Changing a minibinder against a Deinococcus DUF7669 protein

The target is a DUF7669 domain-containing protein from Deinococcus, possibly just one domain of it. The site considered here spans several helices and the neighboring loops and strands, with a mix of aromatic, small polar and positively charged side chains.

Target sequence: MTCRDEILSVIRRLIQDRPDGEFGLSEVIQAMRTERSPYHKGTIMSYITSFMCANAPSARYRKYNDLERVGRGRYRLREPHWLPS

The starting minibinder has 93 residues and no reliably predicted position on the target.

Starting sequence: SEVERRILEAVDQFLDILEEWEEEEEEEPPNPAAAPAERELSAEILYYARRLKDLKRRYGPEGLANPEIRAEFAAALEAGERYLGAMLEYPDQ

The predicted pose of the binder on its target:
Amino acid sequence: MTCRDEILSVIRRLIQDRPDGEFGLSEVIQAMRTERSPYHKGTIMSYITSFMCANAPSARYRKYNDLERVGRGRYRLREPHWLPS
Amino acid sequence: SEVERRILEAVDQFLDILEEWEEEEEEEPPNPAAAPAERELSAEILYYARRLKDLKRRYGPEGLANPEIRAEFAAALEAGERYLGAMLEYPDQ
Repeated sequence: MTCRDEILSVIRRLIQDRPDGEFGLSEVIQAMRTERSPYHKGTIMSYITSFMCANAPSARYRKYNDLERVGRGRYRLREPHWLPS
Repeated sequence: SEVERRILEAVDQFLDILEEWEEEEEEEPPNPAAAPAERELSAEILYYARRLKDLKRRYGPEGLANPEIRAEFAAALEAGERYLGAMLEYPDQ
């Protein structure tokens, strides 16, 4: 399981009962630590804030379009919302 | 000019994200399990974020009219973004 896959799995669980689909960077870090993820905080942060974020500040480092930054420390999942409903 | 505005916007966005990183580091004690290479990359990213803050504080947005000052902003921004990109390659394996 890749770092991106673990992050997405955690995010889907976090937002399951959230009407706005929003989550916090800190929430993902804590959830991954609780699940004994092998990835370190700096790696998780770089994926969420930049590599996975469609509106990251530099297009050079955007690799995926999974997330959208909606505020300081606040993100939203861009993926289809009805899976798995 | 348009270049000056784009540099300032990129600097502001980069700093906003790195303030988020700094808040996470302050809220949680240093984790000794962090890999040395990842710690080095994170330290470099934060170093250049701090340098950009210092340049902004010292010269303000008006300093971007001076091509020498503009080059300092661009160089620091490029370095910080380069280290951020290196994080992508490290954790995939």

None of these binders was made or tested; all structures and binding effects are computed. Each design changes the best binder so far, called the parent sequence, and is compared with it.

How is predicted binding affected by changing glutamate 20 to glutamine in the binder's first helix?

Result: It isn't, really. A negative charge is removed, but neither version settles on the target, so there are no contacts to compare. The parent sequence stays.

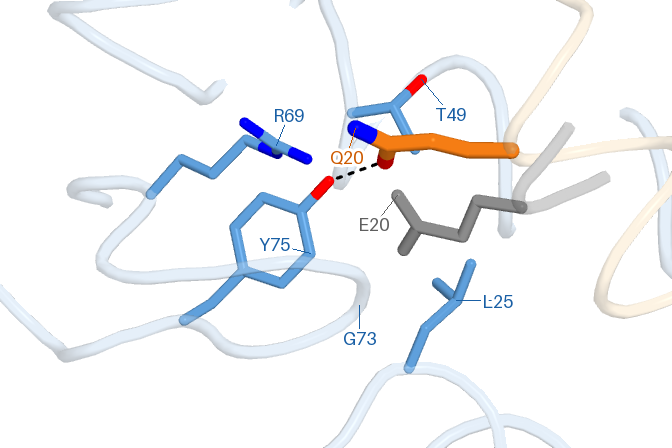
Glutamate 20 to glutamine near target Leu25, Arg69 and Tyr75, with the old side chain gray, the new one orange and target residues blue. The close-ups each come from a single predicted structure, whose polar contacts are dashed; the text goes by what most predictions agree on, which may be fewer bonds.

What are glutamate 81 to methionine and aspartate 92 to leucine, both in the fourth helix, likely to do to binding?

Result: Likely nothing. Trading these acids for hydrophobic side chains still yields no dependable binding position, and neither change is kept.

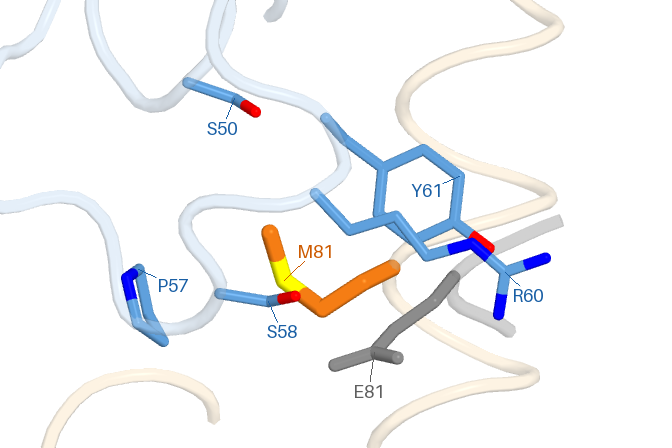
Glutamate 81 to methionine, with target Pro57, Arg60 and Tyr61.

What consequence does arginine 82 to lysine, in the fourth helix, have for target engagement?

Result: Probably no change in engagement. The positive charge is preserved, the binder's placement remains uncertain, and the starting sequence remains the parent.

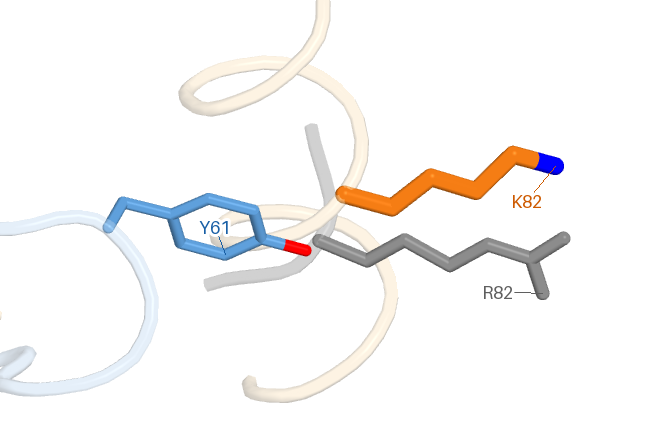
Arginine 82 to lysine, with target Tyr61.

A colleague expects glutamine 13 to glutamate and aspartate 16 to glutamate, in the first helix, to weaken binding. Do the predictions agree?

Result: No, predicted binding is far stronger. The binder now takes a definite position, with Glu13 against target Pro57 and Glu16 in a salt bridge with target Arg69. Glutamate reaches farther than aspartate and suits a helix better, which may help, but neither change can be credited alone. This design becomes the parent sequence.

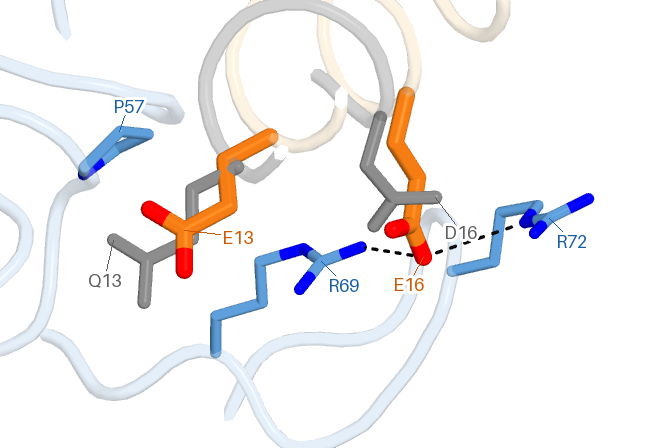
Glutamine 13 to glutamate and aspartate 16 to glutamate, with target Pro57, Arg69 and Arg72.

What is the verdict on leucine 88 to glycine, in the fourth helix?

Result: Predicted to be detrimental. Leu88 rests against target Phe51 and Lys63. Glycine keeps the backbone hydrogen bond to target Tyr47 and adds one to Lys63, but has no side chain to pack. Binder Met87 also leaves Phe51. The new bond apparently cannot replace the nonpolar contact, and leucine stays.

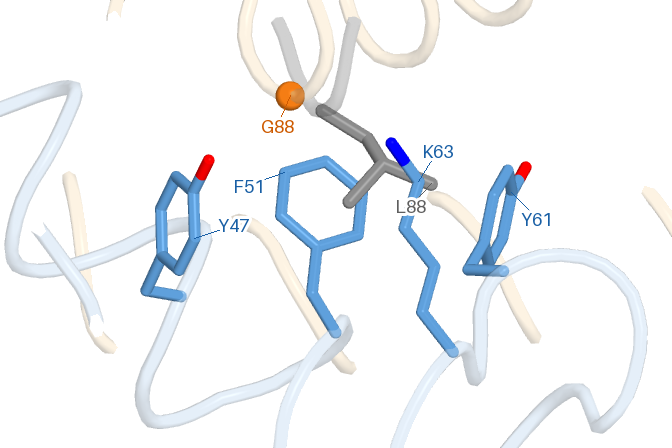
Leucine 88 to glycine, with target Tyr47, Phe51 and Lys63.

How is predicted binding affected by glutamate 81 to methionine on its own, in the current parent sequence?

Result: Negatively. Both side chains lie against target Tyr61, and methionine adds a backbone hydrogen bond to it, so the contacts do not explain the loss. Removing a negative charge near target Arg60 may contribute. The change is dropped.

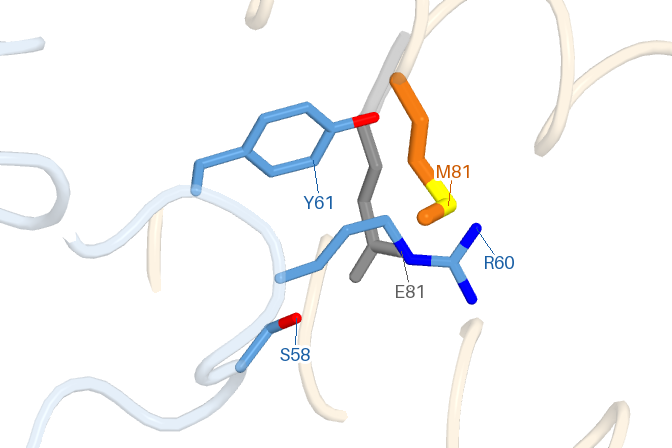
Glutamate 81 to methionine, with target Ser58, Arg60 and Tyr61.

What is glutamate 81 to aspartate likely to do to binding?

Result: Likely diminish it. Aspartate forms a salt bridge with target Arg60 and a hydrogen bond to target Tyr61, but gives up glutamate's packing on that ring, and binder Met87 loses target Phe51. Since methionine also falls short, position 81 may need both length and charge. Glutamate stays.

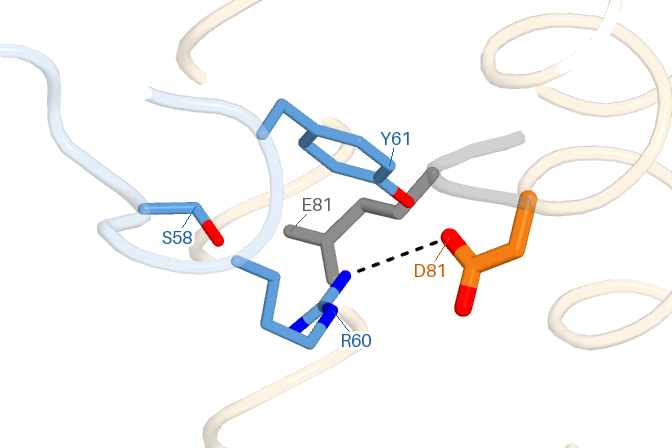
Glutamate 81 to aspartate, with target Ser58, Arg60 and Tyr61.

What consequence does leucine 88 to alanine have for target engagement?

Result: Probably much weaker engagement. Leucine's contacts with target Tyr47, Phe51 and Lys63 give way to a model with no reliable binding position. A methyl group presumably cannot fill the same space, though size does not explain why glycine preserves a position and alanine does not. The parent sequence stands.

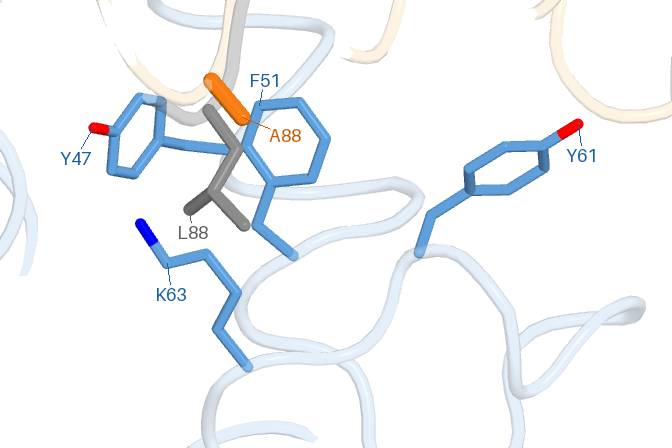
Leucine 88 to alanine, with target Tyr47, Phe51 and Lys63.

A colleague expects glutamate 28 to aspartate, in a loop, together with methionine 87 to threonine, in the fourth helix, to weaken binding. Do the predictions agree?

Result: Yes, predicted binding is weaker. Asp28 retains the salt bridges to target Arg33 and Lys41 and adds a backbone hydrogen bond to Lys41. Thr87 hydrogen bonds to target Ser46 but loses methionine's packing on target Thr43, Ser46 and Phe51. That loss is a plausible cause, though the changes are not separated. Neither is kept.

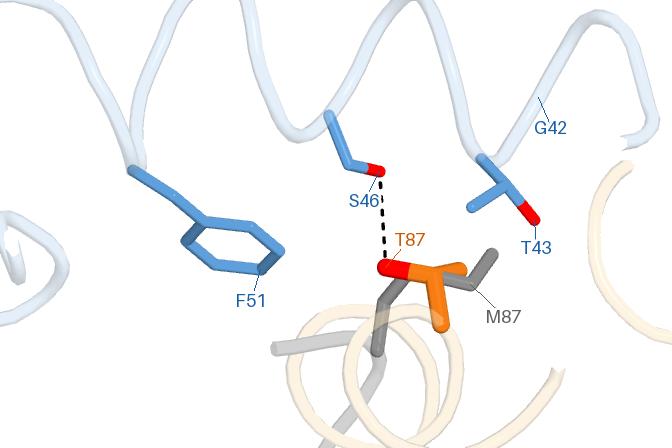
Methionine 87 to threonine, with target Thr43, Ser46 and Phe51.

What is the verdict on methionine 87 to leucine?

Result: Predicted to be highly beneficial. Leucine touches only target Thr43, giving up methionine's contacts with Ser46 and Phe51, so local packing does not explain the gain. Elsewhere, binder Glu19 gains a salt bridge with target Arg69, and binder Glu28 and Pro29 gain hydrogen bonds to target Gln30 and Arg33, respectively. The less flexible leucine may seat the whole binder better. This design becomes the parent sequence.

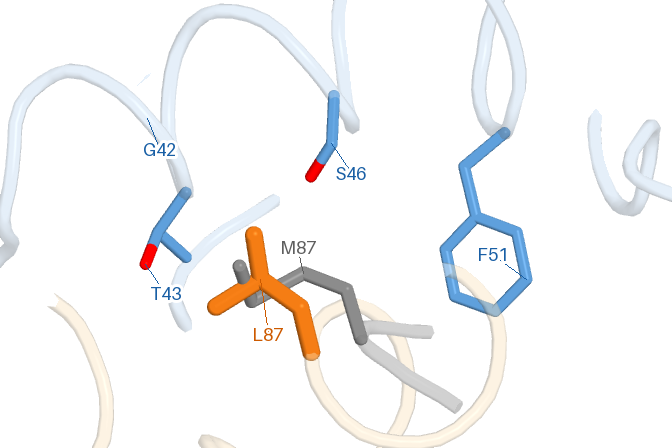
Methionine 87 to leucine, with target Gly42, Thr43, Ser46 and Phe51.

How is predicted binding affected by leucine 84 to arginine with leucine 88 to proline, both in the fourth helix?

Result: Very negatively. In the parent sequence, Leu84 meets target Tyr61, while Leu88 nestles among target Ser46, Tyr47, Phe51 and Tyr61. The new design has no dependable placement. Arginine brings charge to a nonpolar contact and proline tends to break helices, so either could be responsible. Both are discarded.

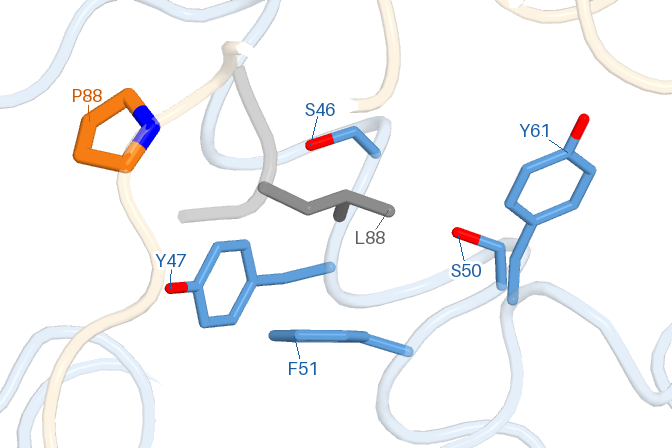
Leucine 88 to proline, laid onto the parent sequence's pose, with target Tyr47, Phe51 and Tyr61.

What is leucine 84 to alanine likely to do to binding?

Result: Likely diminish it greatly. Alanine still touches target Tyr61, but the first helix suffers: binder Ile17 loses Tyr61, Glu19 loses its salt bridge with target Arg69, and Glu20 no longer packs against target Arg72. Leucine's bulk may support the fit of both helices, and it is retained.

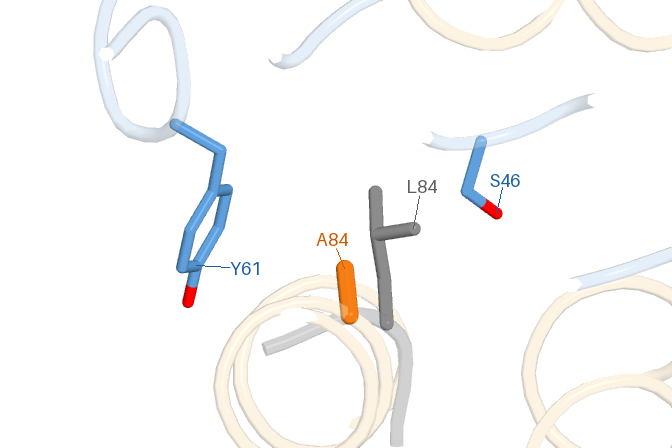
Leucine 84 to alanine, with target Ser46 and Tyr61.

What consequence does leucine 84 to tryptophan have for target engagement?

Result: Probably much weaker engagement. Leucine's contact with target Tyr61 is replaced by an uncertain placement of the whole binder. The large ring may not fit, suggesting that extra bulk serves no better than too little. The change is dropped.

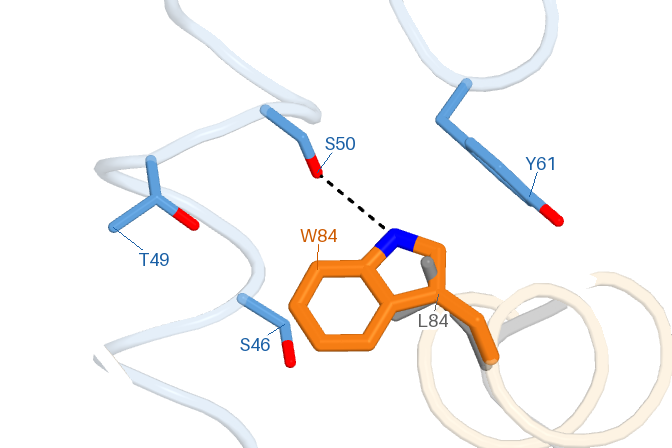
Leucine 84 to tryptophan, with target Ser46, Thr49, Ser50 and Tyr61.

A colleague expects leucine 84 to asparagine and glutamate 89 to tyrosine, in the fourth helix, to weaken binding. Do the predictions agree?

Result: Yes, predicted binding is far weaker. Asn84 leaves target Tyr61, instead touching target Phe51 and hydrogen bonding to target Ser46. Glu89 only grazes Phe51, and Tyr89 makes no lasting contact. Binder Glu19 again loses target Arg69. A polar residue at 84 is a plausible cause, but Tyr89 cannot be excluded. Neither change is kept.

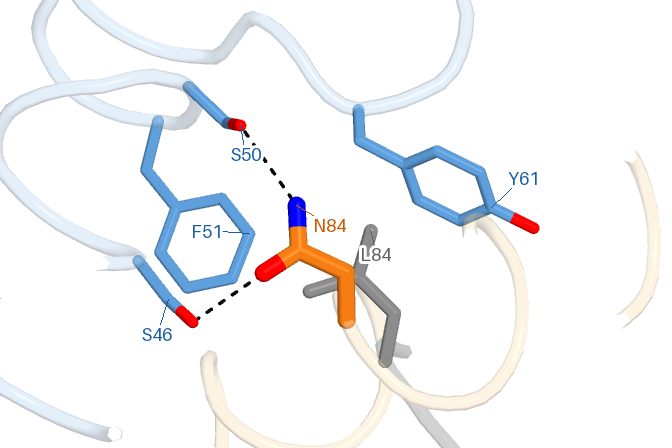
Leucine 84 to asparagine, with target Ser46, Phe51 and Tyr61.

What is the verdict on leucine 88 to glycine now that the parent sequence carries Leu87?

Result: Predicted to be highly detrimental. Glycine again makes backbone hydrogen bonds to target Tyr47 and Lys63, but forfeits the packing on target Ser46, Tyr47, Phe51 and Tyr61. Binder Leu84 picks up Phe51, apparently without compensating, and binder Glu19 loses target Arg69. Leu88 stays.

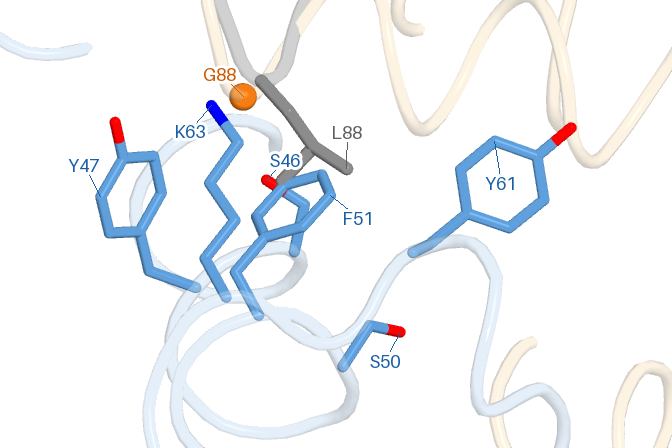
Leucine 88 to glycine, with target Ser46, Tyr47, Phe51, Tyr61 and Lys63.

How is predicted binding affected by arginine 39 to histidine, in the second helix?

Result: Very negatively. Arginine lies against target His40, which the shorter histidine hardly reaches. Binder Glu38 also loses its packing on target Tyr39, and binder Trp21 its hydrogen bond to target Thr49. Arginine's reach may steady this part of the interface, and it is retained.

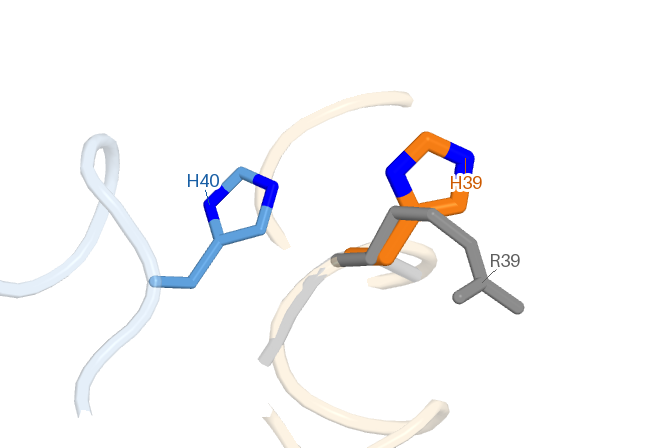
Arginine 39 to histidine, with target His40.

What is glutamate 24 to isoleucine, in the first helix, likely to do to binding?

Result: Likely enhance it. Both side chains pack against target Ser26, Ile29 and Met45. Isoleucine gives up hydrogen bonds to target Ser26 and Lys41, though binder Glu25 takes over a backbone bond to Lys41. This largely nonpolar patch probably prefers a hydrocarbon to a partly buried charge. This design becomes the parent sequence.

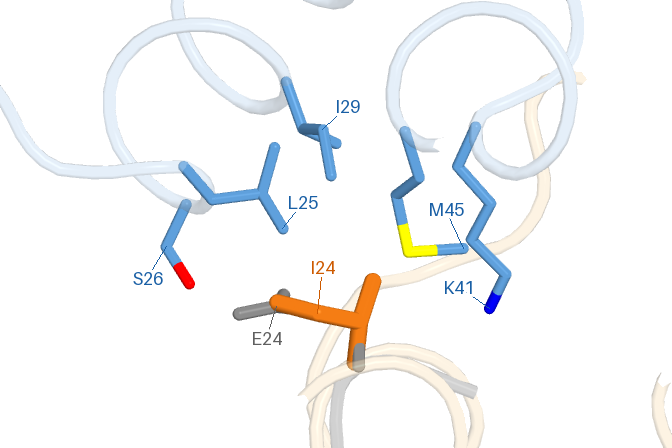
Glutamate 24 to isoleucine, with target Ser26, Ile29, Lys41 and Met45.

What consequence does leucine 84 to histidine have for target engagement?

Result: Probably weaker engagement. Histidine keeps the contact with target Tyr61, but binder Ile17 loses both that ring and its backbone hydrogen bond to target Thr49. As with alanine, touching Tyr61 is not enough, and leucine's shape and nonpolar character seem to matter. The parent sequence stands.

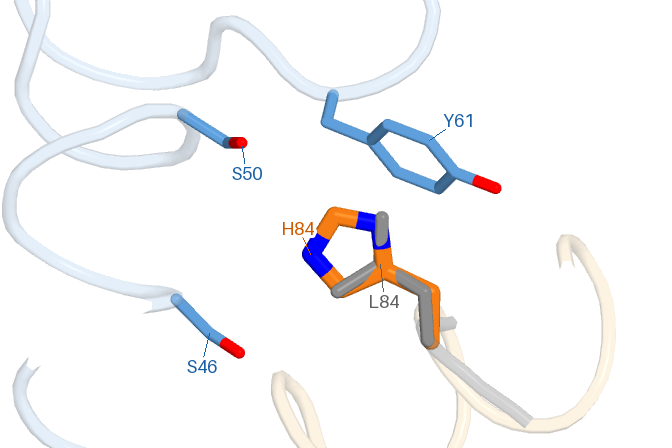
Leucine 84 to histidine, with target Ser46, Ser50 and Tyr61.

A colleague expects proline 91 to glycine, in the fourth helix, to weaken binding. Do the predictions agree?

Result: Yes, predicted binding is weaker. Proline's ring fits against target Cys3, Tyr39, Thr43 and Tyr47, whereas glycine offers only a hydrogen bond between its backbone and that of Cys3. Lost packing and added flexibility probably outweigh that bond. Proline stays.

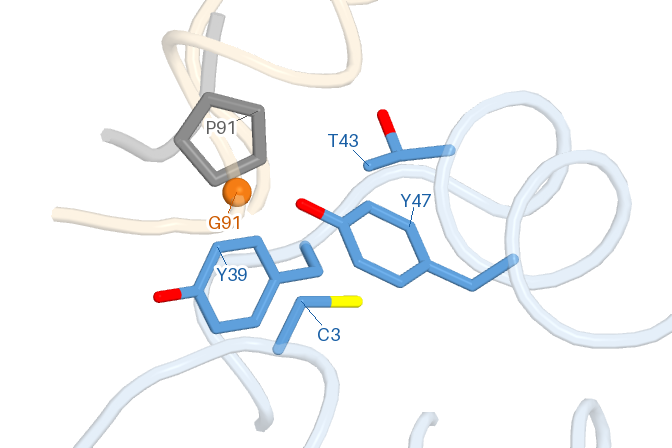
Proline 91 to glycine, with target Cys3, Tyr39, Thr43 and Tyr47.

The best design overall carries glutamine 13 to glutamate, aspartate 16 to glutamate, glutamate 24 to isoleucine and methionine 87 to leucine. Its interface is modelled with confidence, and it is predicted to bind far better than the starting sequence.

Final sequence: SEVERRILEAVDEFLEILEEWEEIEEEEPPNPAAAPAERELSAEILYYARRLKDLKRRYGPEGLANPEIRAEFAAALEAGERYLGALLEYPDQ

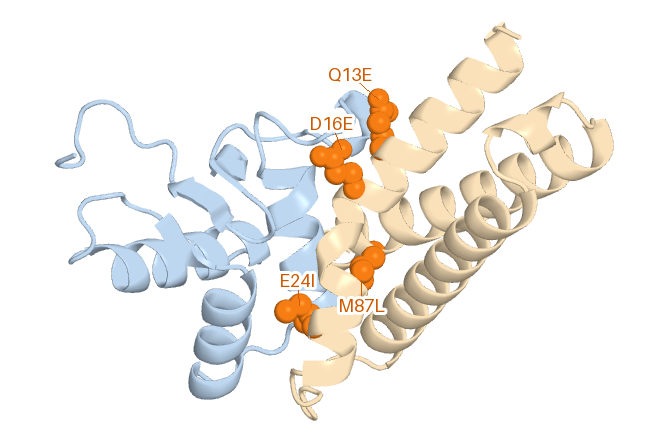
The final complex, with the target pale blue, the binder pale orange and side chains that differ from the start as orange spheres.

The predictions favor a binder with well-fitted nonpolar side chains in its fourth helix: Leu84 on target Tyr61, Leu87 on target Gly42 and Thr43, Leu88 among target Tyr47, Phe51 and Tyr61, and Pro91 against target Cys3, Tyr39 and Tyr47. On the first helix, they favor isoleucine at 24 against target Ile29 and Met45.

Around this packing, the modelled interface pairs binder acids with the target's positive charges. Glu16, Glu19, Glu20 and Glu23 serve the patch formed by target Arg69 and Arg72, while binder Glu25 and Glu28 meet target Lys41 and Arg33, although most of these acids are not examined individually in a bound model. The predictions also favor glutamates at 13 and 16 as a pair, glutamate at 81 beside target Arg60 and Tyr61, and a long arginine at 39 against target His40.

They disfavor shrinking binder position 88, replacing Leu84 with a smaller, bulkier or more polar residue, and giving up the close packing at 81, 88 or 91 in exchange for a new hydrogen bond.